User: The target is a YtzH-like protein from Bacillaceae: MQLNYRDQLMLLKDILSEHESECCGSVAEYEQLERLIRSLMANAEVNDQLKQSLETIYTYCQNGKNSSDITDFIASHKGQLTQWLEDINALS

My starting design is a 76-residue minibinder: MSKKEKLLEKAPESAKEIIEAILSSNSPEEADFIMRQAKKNNPKLSEETVDLFIEAFKISGSDDSITIAKLRRRLL

The two are predicted to dock like this:
Amino acid sequence: MQLNYRDQLMLLKDILSEHESECCGSVAEYEQLERLIRSLMANAEVNDQLKQSLETIYTYCQNGKNSSDITDFIASHKGQLTQWLEDINALS
Amino acid sequence: MSKKEKLLEKAPESAKEIIEAILSSNSPEEADFIMRQAKKNNPKLSEETVDLFIEAFKISGSDDSITIAKLRRRLL
Repeated sequence: MQLNYRDQLMLLKDILSEHESECCGSVAEYEQLERLIRSLMANAEVNDQLKQSLETIYTYCQNGKNSSDITDFIASHKGQLTQWLEDINALS
Repeated sequence: MSKKEKLLEKAPESAKEIIEAILSSNSPEEADFIMRQAKKNNPKLSEETVDLFIEAFKISGSDDSITIAKLRRRLL
């Protein structure tokens, strides 16, 4: 992965925002989110409070990737997606 | 001639730099980011240019149909 951490955060927020607004996603998008989160977790420049939120979002990605209906899974997490986006914006 | 070289040959000169960046990406994340930045920098991308960006993404990134449909919609 060649993106710096600010670019990784920007892409992460964009994808999560699309999940929140469109309730449409795929296994490939969850895997993209997981790779972004793993990279951000390994980066010492990312603060610990942001990393705590990222751990929760990583669990969301793992559960969504393995869900029987990704659209319904995203829709059931819409309120959480809103909160996570607000948290990322406040902490970055 | 490789798929990458064929795509670059048919691309207009104005798009080659961005297409080369997409093709040189090491992940779907990097390719996706490059295309999002390209749209921000030029909101009036032609349909032909968008289709070339998508072809470059398929070579270097994911061929997931939902992801590609979302990217195309976003770029147009």

How does it sit on the target?

Advisor: Every structure and effect described here comes from comparing computed models, and none is measured.

On binder helix 3, Phe33 lies against target Leu3, Asp7 and Met10, Glu29 forms a salt bridge with target Arg35, and Arg36 pairs with target Asp14 and Glu18. The binder's loop residue Asp64 and its helix 5 residue Ile66 meet the target loop around Ser26. Further along helix 5, Lys70, Arg73 and Arg74 face an acidic patch made of target Glu18, Glu22 and Glu29. This design is the first baseline.

User: What happens on changing the binder's isoleucine 66 to asparagine?

Advisor: Predicted binding is about the same, so the baseline stays. Ile66 rests against target Gly25 and Ser26, whereas the polar asparagine finds no lasting partner. Binder Asp64 also loses its hydrogen bond to target Ser26, and binder Lys40 replaces Arg36 in pairing with target Asp14. The contacts leave unclear why the losses are tolerated.

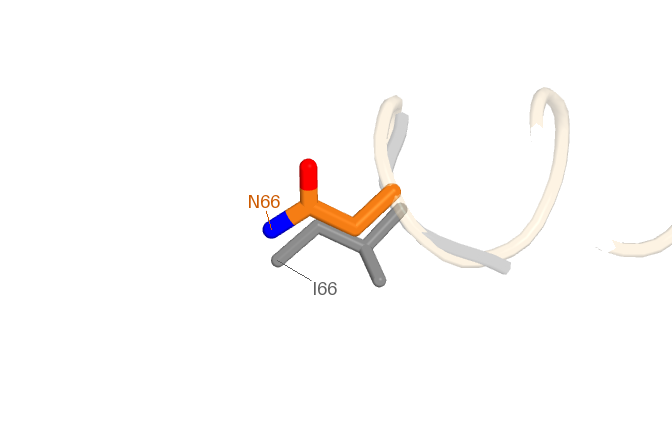
Isoleucine 66 to asparagine, with the old binder laid onto the new pose, the old side chain gray and the new orange; target residues, blue in other close-ups, are too distant to appear. Only one of the repeated predictions is pictured each time, with dashes for its possible hydrogen bonds; a bond that most other predictions lack is treated as absent in the text.

User: And phenylalanine 33 to tryptophan?

Advisor: This leaves predicted binding essentially unchanged and is not kept. The larger ring touches the same target residues, Leu3, Asp7 and Met10, so its extra surface seems to add little.

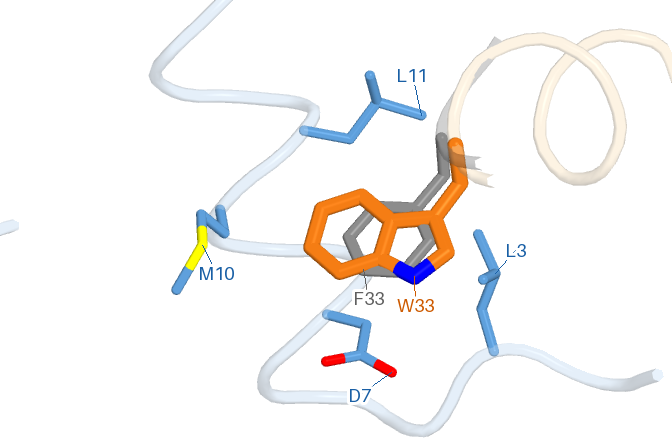
Phenylalanine 33 to tryptophan, beside target Leu3, Asp7, Met10 and Leu11.

User: What about glutamate 30 to leucine together with arginine 74 to aspartate?

Advisor: The pair is predicted to impair binding severely and is dropped. Binder position 30 trades target Gln2 for Met1 while still touching Leu3, and position 74 loses its salt bridge to target Glu18. The binder shifts, and its Asp32 and Arg36 leave target Leu11. An acid facing the acidic patch is a plausible cause, but the two effects cannot be separated.

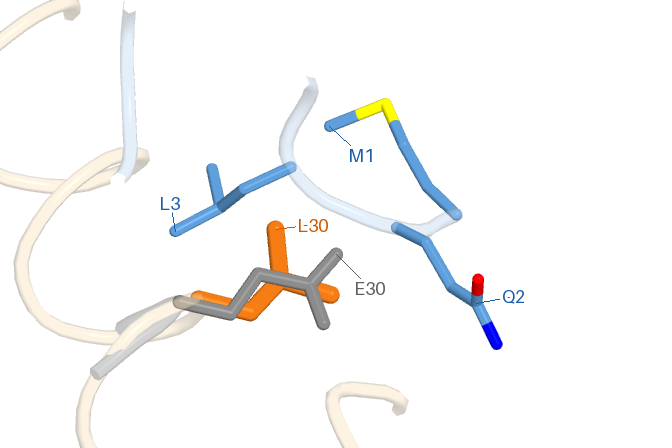
Glutamate 30 to leucine, near target Met1, Gln2 and Leu3.

User: How does glutamate 29 to phenylalanine fare?

Advisor: It is predicted to impair binding greatly. Binder Glu29 pairs with target Arg35 and lies against Leu11, Gln32 and Leu36. A bulky, neutral ring cannot form that salt bridge, though this variant has no reliable placement from which to read new contacts.

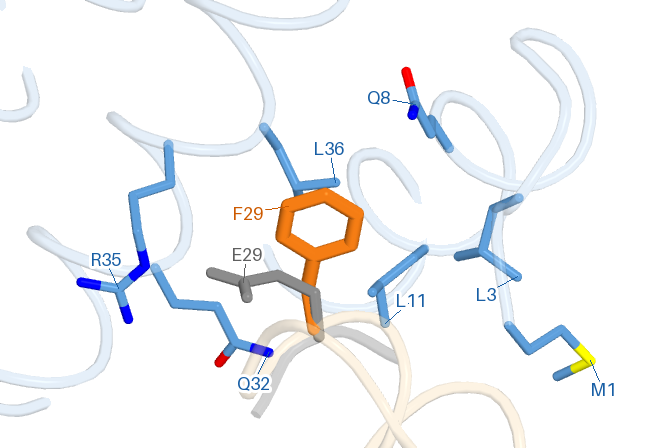
Glutamate 29 to phenylalanine, among target residues including Leu11, Gln32, Arg35 and Leu36.

User: And arginine 36 to lysine?

Advisor: This substitution is predicted to improve binding greatly, and the variant becomes the baseline. Arginine touches target Leu11 and bridges to Asp14 and Glu18; lysine keeps the Asp14 bridge and lies against Met10. Elsewhere, binder Phe33 gains contact with target Met1, Ile66 with target Cys24, and Lys70 with target Glu18. The slimmer positive side chain may let both helices settle more closely.

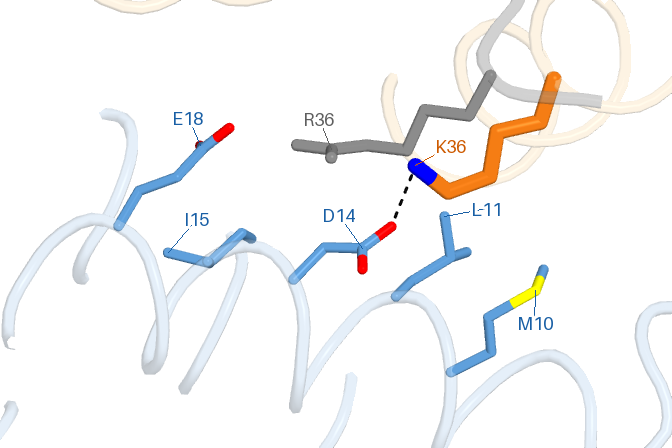
Arginine 36 to lysine, with target Met10, Leu11, Asp14, Ile15 and Glu18.

User: What does threonine 67 to lysine do?

Advisor: It makes no appreciable difference to predicted binding, so threonine stays. On binder helix 5, Thr67 only grazes target Ser26, Ala28 and Glu29. Lysine adds a hydrogen bond to target Gln32, but binder Arg73 loses a salt bridge to target Glu18, perhaps cancelling the gain.

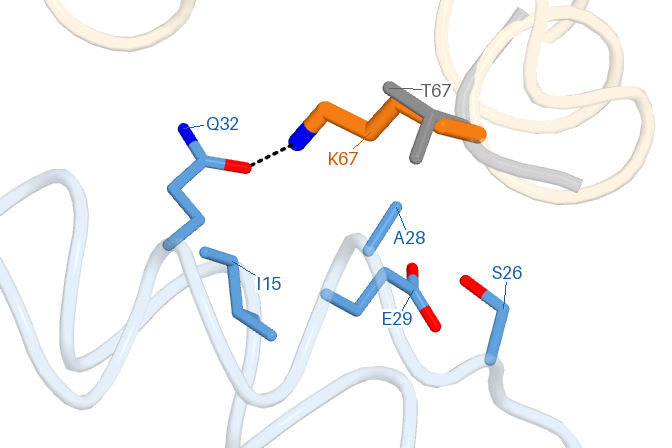
Threonine 67 to lysine, near target Ile15, Ser26, Ala28, Glu29 and Gln32.

User: What about phenylalanine 33 to valine?

Advisor: Predicted binding holds steady, and the baseline stands. The smaller side chain keeps target Leu3 and Asp7 but misses Met1 and Met10. New contacts from binder Glu29 and Glu30 may compensate.

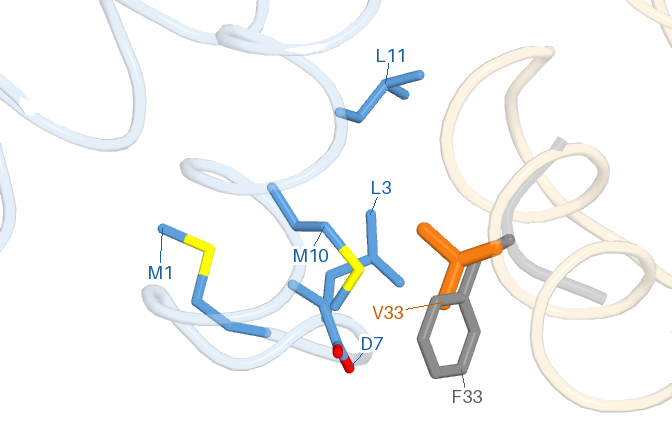
Phenylalanine 33 to valine, with target Met1, Leu3, Asp7, Met10 and Leu11.

User: And aspartate 64 to glutamate?

Advisor: Glutamate is predicted to impair binding sharply. Binder Asp64 hydrogen-bonds to target Ser26 and sits against Ala28. The charge is conserved, so the extra length may be the problem, but the variant's position on the target is too uncertain to confirm this.

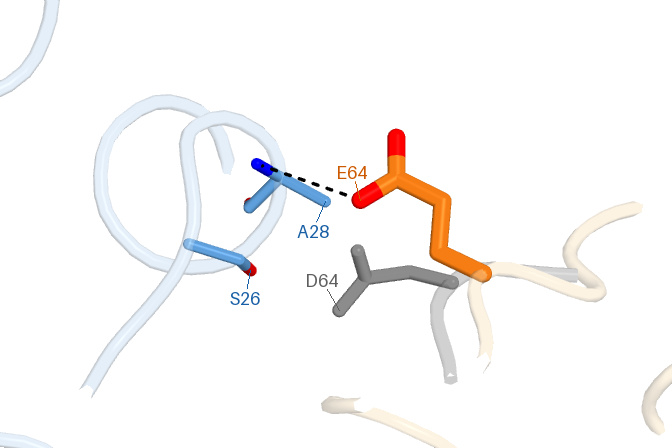
Aspartate 64 to glutamate, beside target Ser26 and Ala28.

User: How about threonine 67 to arginine?

Advisor: Binding is predicted to stay level, so this is not adopted. Arginine reaches target Glu29, which threonine only brushes. As with lysine here, binder Arg73 gives up its bridge to target Glu18, a possible offset.

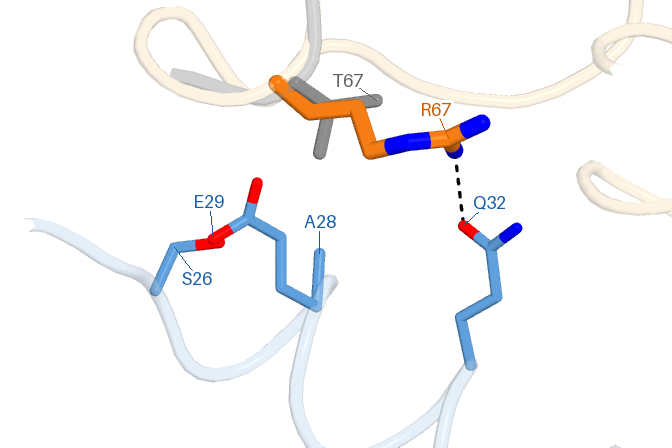
Threonine 67 to arginine, near target Ser26, Ala28, Glu29 and Gln32.

User: What comes of aspartate 32 to threonine?

Advisor: It is predicted to improve binding and joins Lys36 in the baseline. Both side chains touch target Leu11 from helix 3, so the contacts do not explain the gain. A neutral, partly nonpolar residue may simply be a better neighbour for leucine than a charged one.

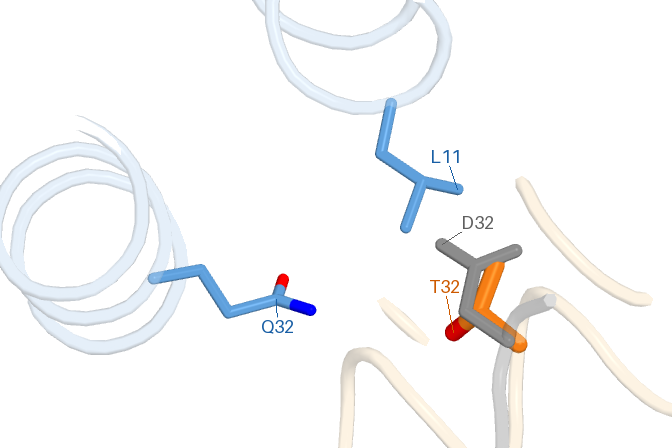
Aspartate 32 to threonine, beside target Leu11 and Gln32.

User: And aspartate 64 to leucine?

Advisor: This variant is predicted to impair binding badly. Leucine's side chain cannot hydrogen-bond to target Ser26 and hardly reaches Ala28. Binder Ile66 also loses target Cys24 and Gly25, suggesting a looser hold on that whole loop.

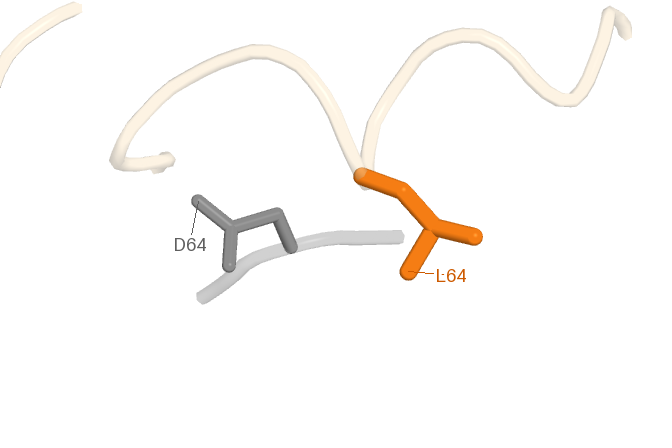
Aspartate 64 to leucine, with the old binder laid onto the new pose and no target residue near enough to draw.

User: What about glutamate 29 to glutamine?

Advisor: The prediction is that it strongly impairs binding. Glutamine still touches target Leu36 but loses Gln32 and the salt bridge to Arg35. Since its size is nearly that of glutamate, the negative charge appears to be what matters.

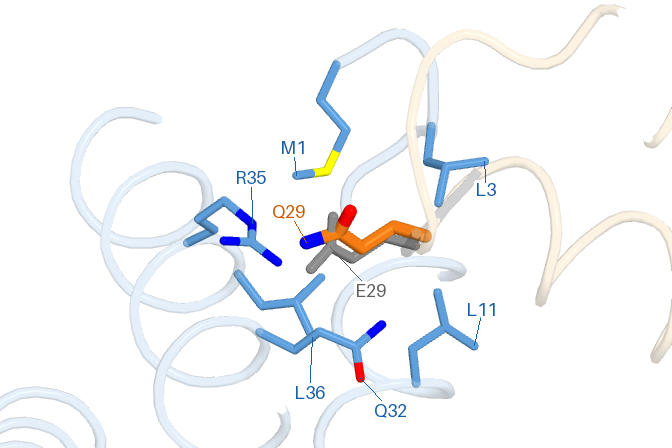
Glutamate 29 to glutamine, among target residues including Gln32, Arg35 and Leu36.

User: How do phenylalanine 33 to leucine and arginine 73 to lysine fare together?

Advisor: They are predicted to impair binding, and neither is kept. Binder Leu33 retains target Leu3 and Asp7 but loses Met1 and Met10, while Lys73 preserves the bridge to target Glu22. Valine loses the same contacts without a penalty on an earlier baseline, so the blame cannot be assigned to position 33 alone.

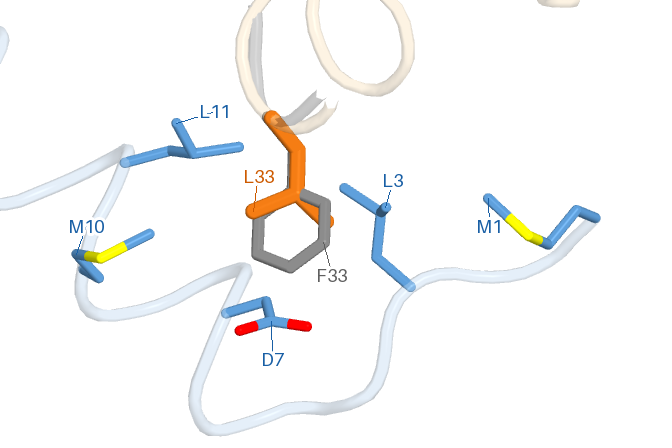
Phenylalanine 33 to leucine, with target Met1, Leu3, Asp7, Met10 and Leu11.

User: And lysine 36 to glutamate?

Advisor: Reversing this charge is predicted to impair binding. The contact with target Met10 and the bridge to Asp14 disappear. Binder Glu36 instead puts a negative charge close to that aspartate, where the two probably repel.

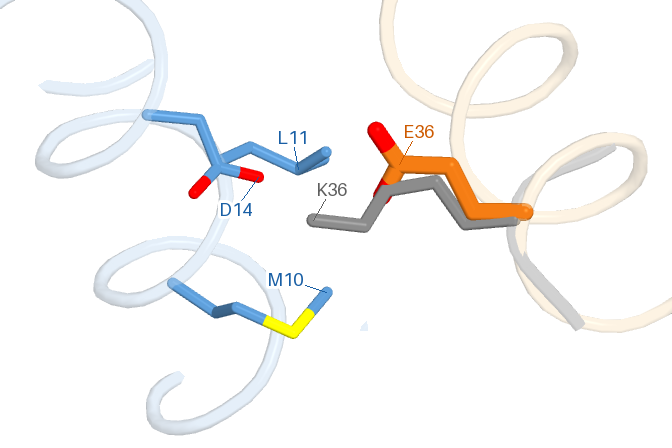
Lysine 36 to glutamate, near target Met10, Leu11 and Asp14.

User: What does isoleucine 66 to glutamate do?

Advisor: It is predicted to impair binding heavily. Isoleucine covers target Cys24, Gly25 and Ser26, while glutamate touches only Ser26, and helix 3 contacts rearrange too. Asparagine is tolerated here in the starting design, so the cost may reflect negative charge near the acidic patch, or a greater reliance on Ile66 in this baseline.

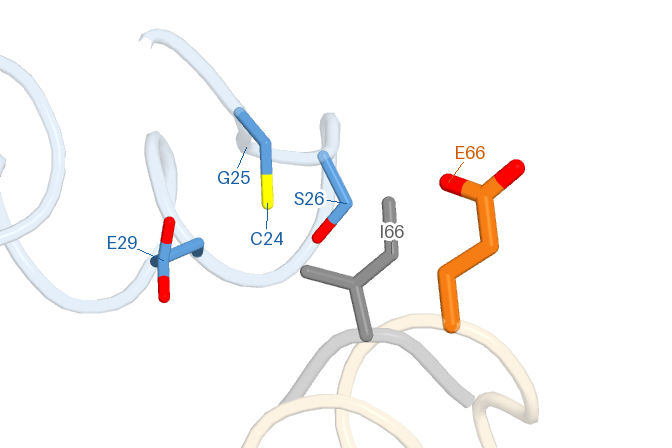
Isoleucine 66 to glutamate, with target Cys24, Gly25, Ser26 and Glu29.

User: What about threonine 67 to isoleucine with arginine 74 to lysine?

Advisor: Together they are predicted to improve binding, and both enter the baseline. Binder Ile67 nestles against target Ala28, Glu29 and Gln32, which threonine only skims, and Lys74 maintains the bridge to target Glu18. The binder's own Glu29 gains a hydrogen bond to target Gln32. Fuller packing at position 67 could explain the gain, but neither substitution is tested alone.

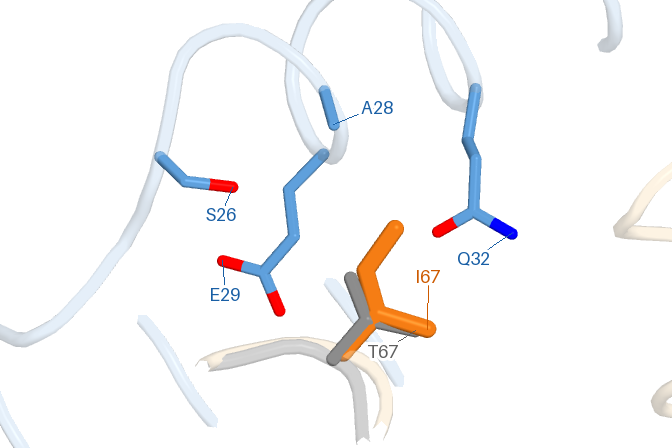
Threonine 67 to isoleucine, near target Ser26, Ala28, Glu29 and Gln32.

User: And glutamate 29 to arginine with aspartate 64 to asparagine?

Advisor: This combination is predicted to impair binding severely, and it yields no dependable arrangement of the complex. Arginine puts a like charge where binder Glu29 pairs with target Arg35, and asparagine removes the charge from the partner of target Ser26. Either or both could be responsible.

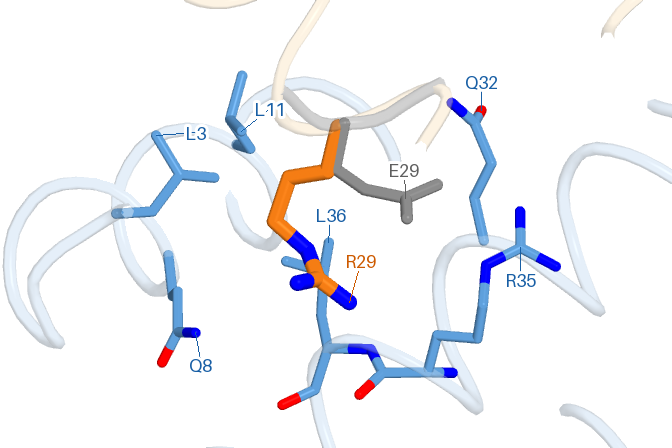
Glutamate 29 to arginine, with the variant laid onto the earlier design's pose, near target residues including Gln32, Arg35 and Leu36.

User: How about aspartate 64 to glutamine?

Advisor: Glutamine is predicted to impair binding greatly. It still touches target Ala28 but lacks the hydrogen bond to Ser26, and binder Pro28 and Glu29 each lose an interaction with target Gln32. Taken with glutamate and leucine, this suggests the site needs aspartate's short reach and perhaps its charge.

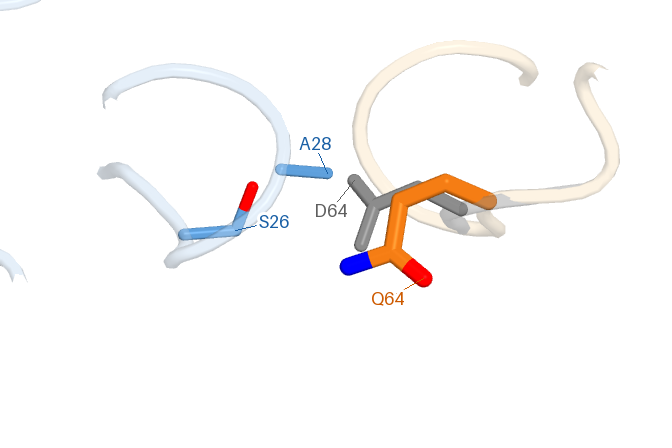
Aspartate 64 to glutamine, beside target Ser26 and Ala28.

User: And lysine 36 to histidine?

Advisor: Histidine is predicted to impair binding, so lysine stays. The salt bridge to target Asp14 gives way to glancing contact with Leu11 and Asp14. Being shorter and mostly uncharged at neutral pH, histidine is probably a poor partner for that acid.

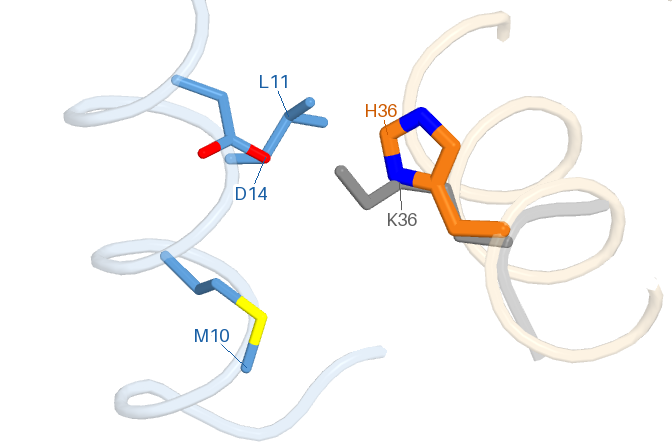
Lysine 36 to histidine, near target Met10, Leu11 and Asp14.

User: Which design comes out best overall?

Advisor: The best carries arginine 36 to lysine, aspartate 32 to threonine, threonine 67 to isoleucine and arginine 74 to lysine. Its interface is modelled with confidence, and its predicted binding is far better than the starting design's.

Its sequence is: MSKKEKLLEKAPESAKEIIEAILSSNSPEEATFIMKQAKKNNPKLSEETVDLFIEAFKISGSDDSIIIAKLRRKLL

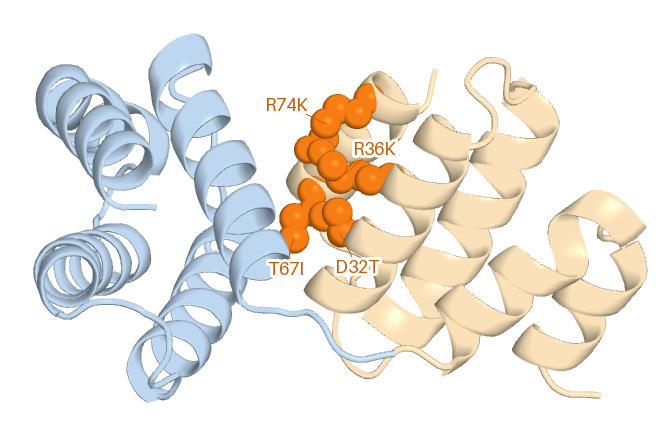
The whole final complex, with the target pale blue, the binder pale orange and side chains that differ from the start as orange spheres.

User: What does this target want from a binder?

Advisor: The predictions favor two acidic anchors on the binder: Glu29 against target Arg35, and the short Asp64 against target Ser26. Every variant that replaces either fares far worse.

They also favor positive charges facing the target's acids. At binder position 36, lysine serves target Asp14 better than arginine, histidine or glutamate, while binder Lys70, Arg73 and Lys74 pair with target Glu29, Glu22 and Glu18, respectively.

Packing comes from binder Ile66 on the target loop from Cys24 to Ser26, Ile67 on the adjoining target helix, and Phe33 near the target's N-terminus, where tryptophan and valine are also tolerated. At binder position 32, threonine is preferred to aspartate.

The models argue against acids at binder positions 36 and 66, and possibly 74, and show no benefit from a positive charge at 67. Above all, they favor leaving the two anchors alone, since even glutamine at 29 or glutamate at 64 carries a large predicted cost.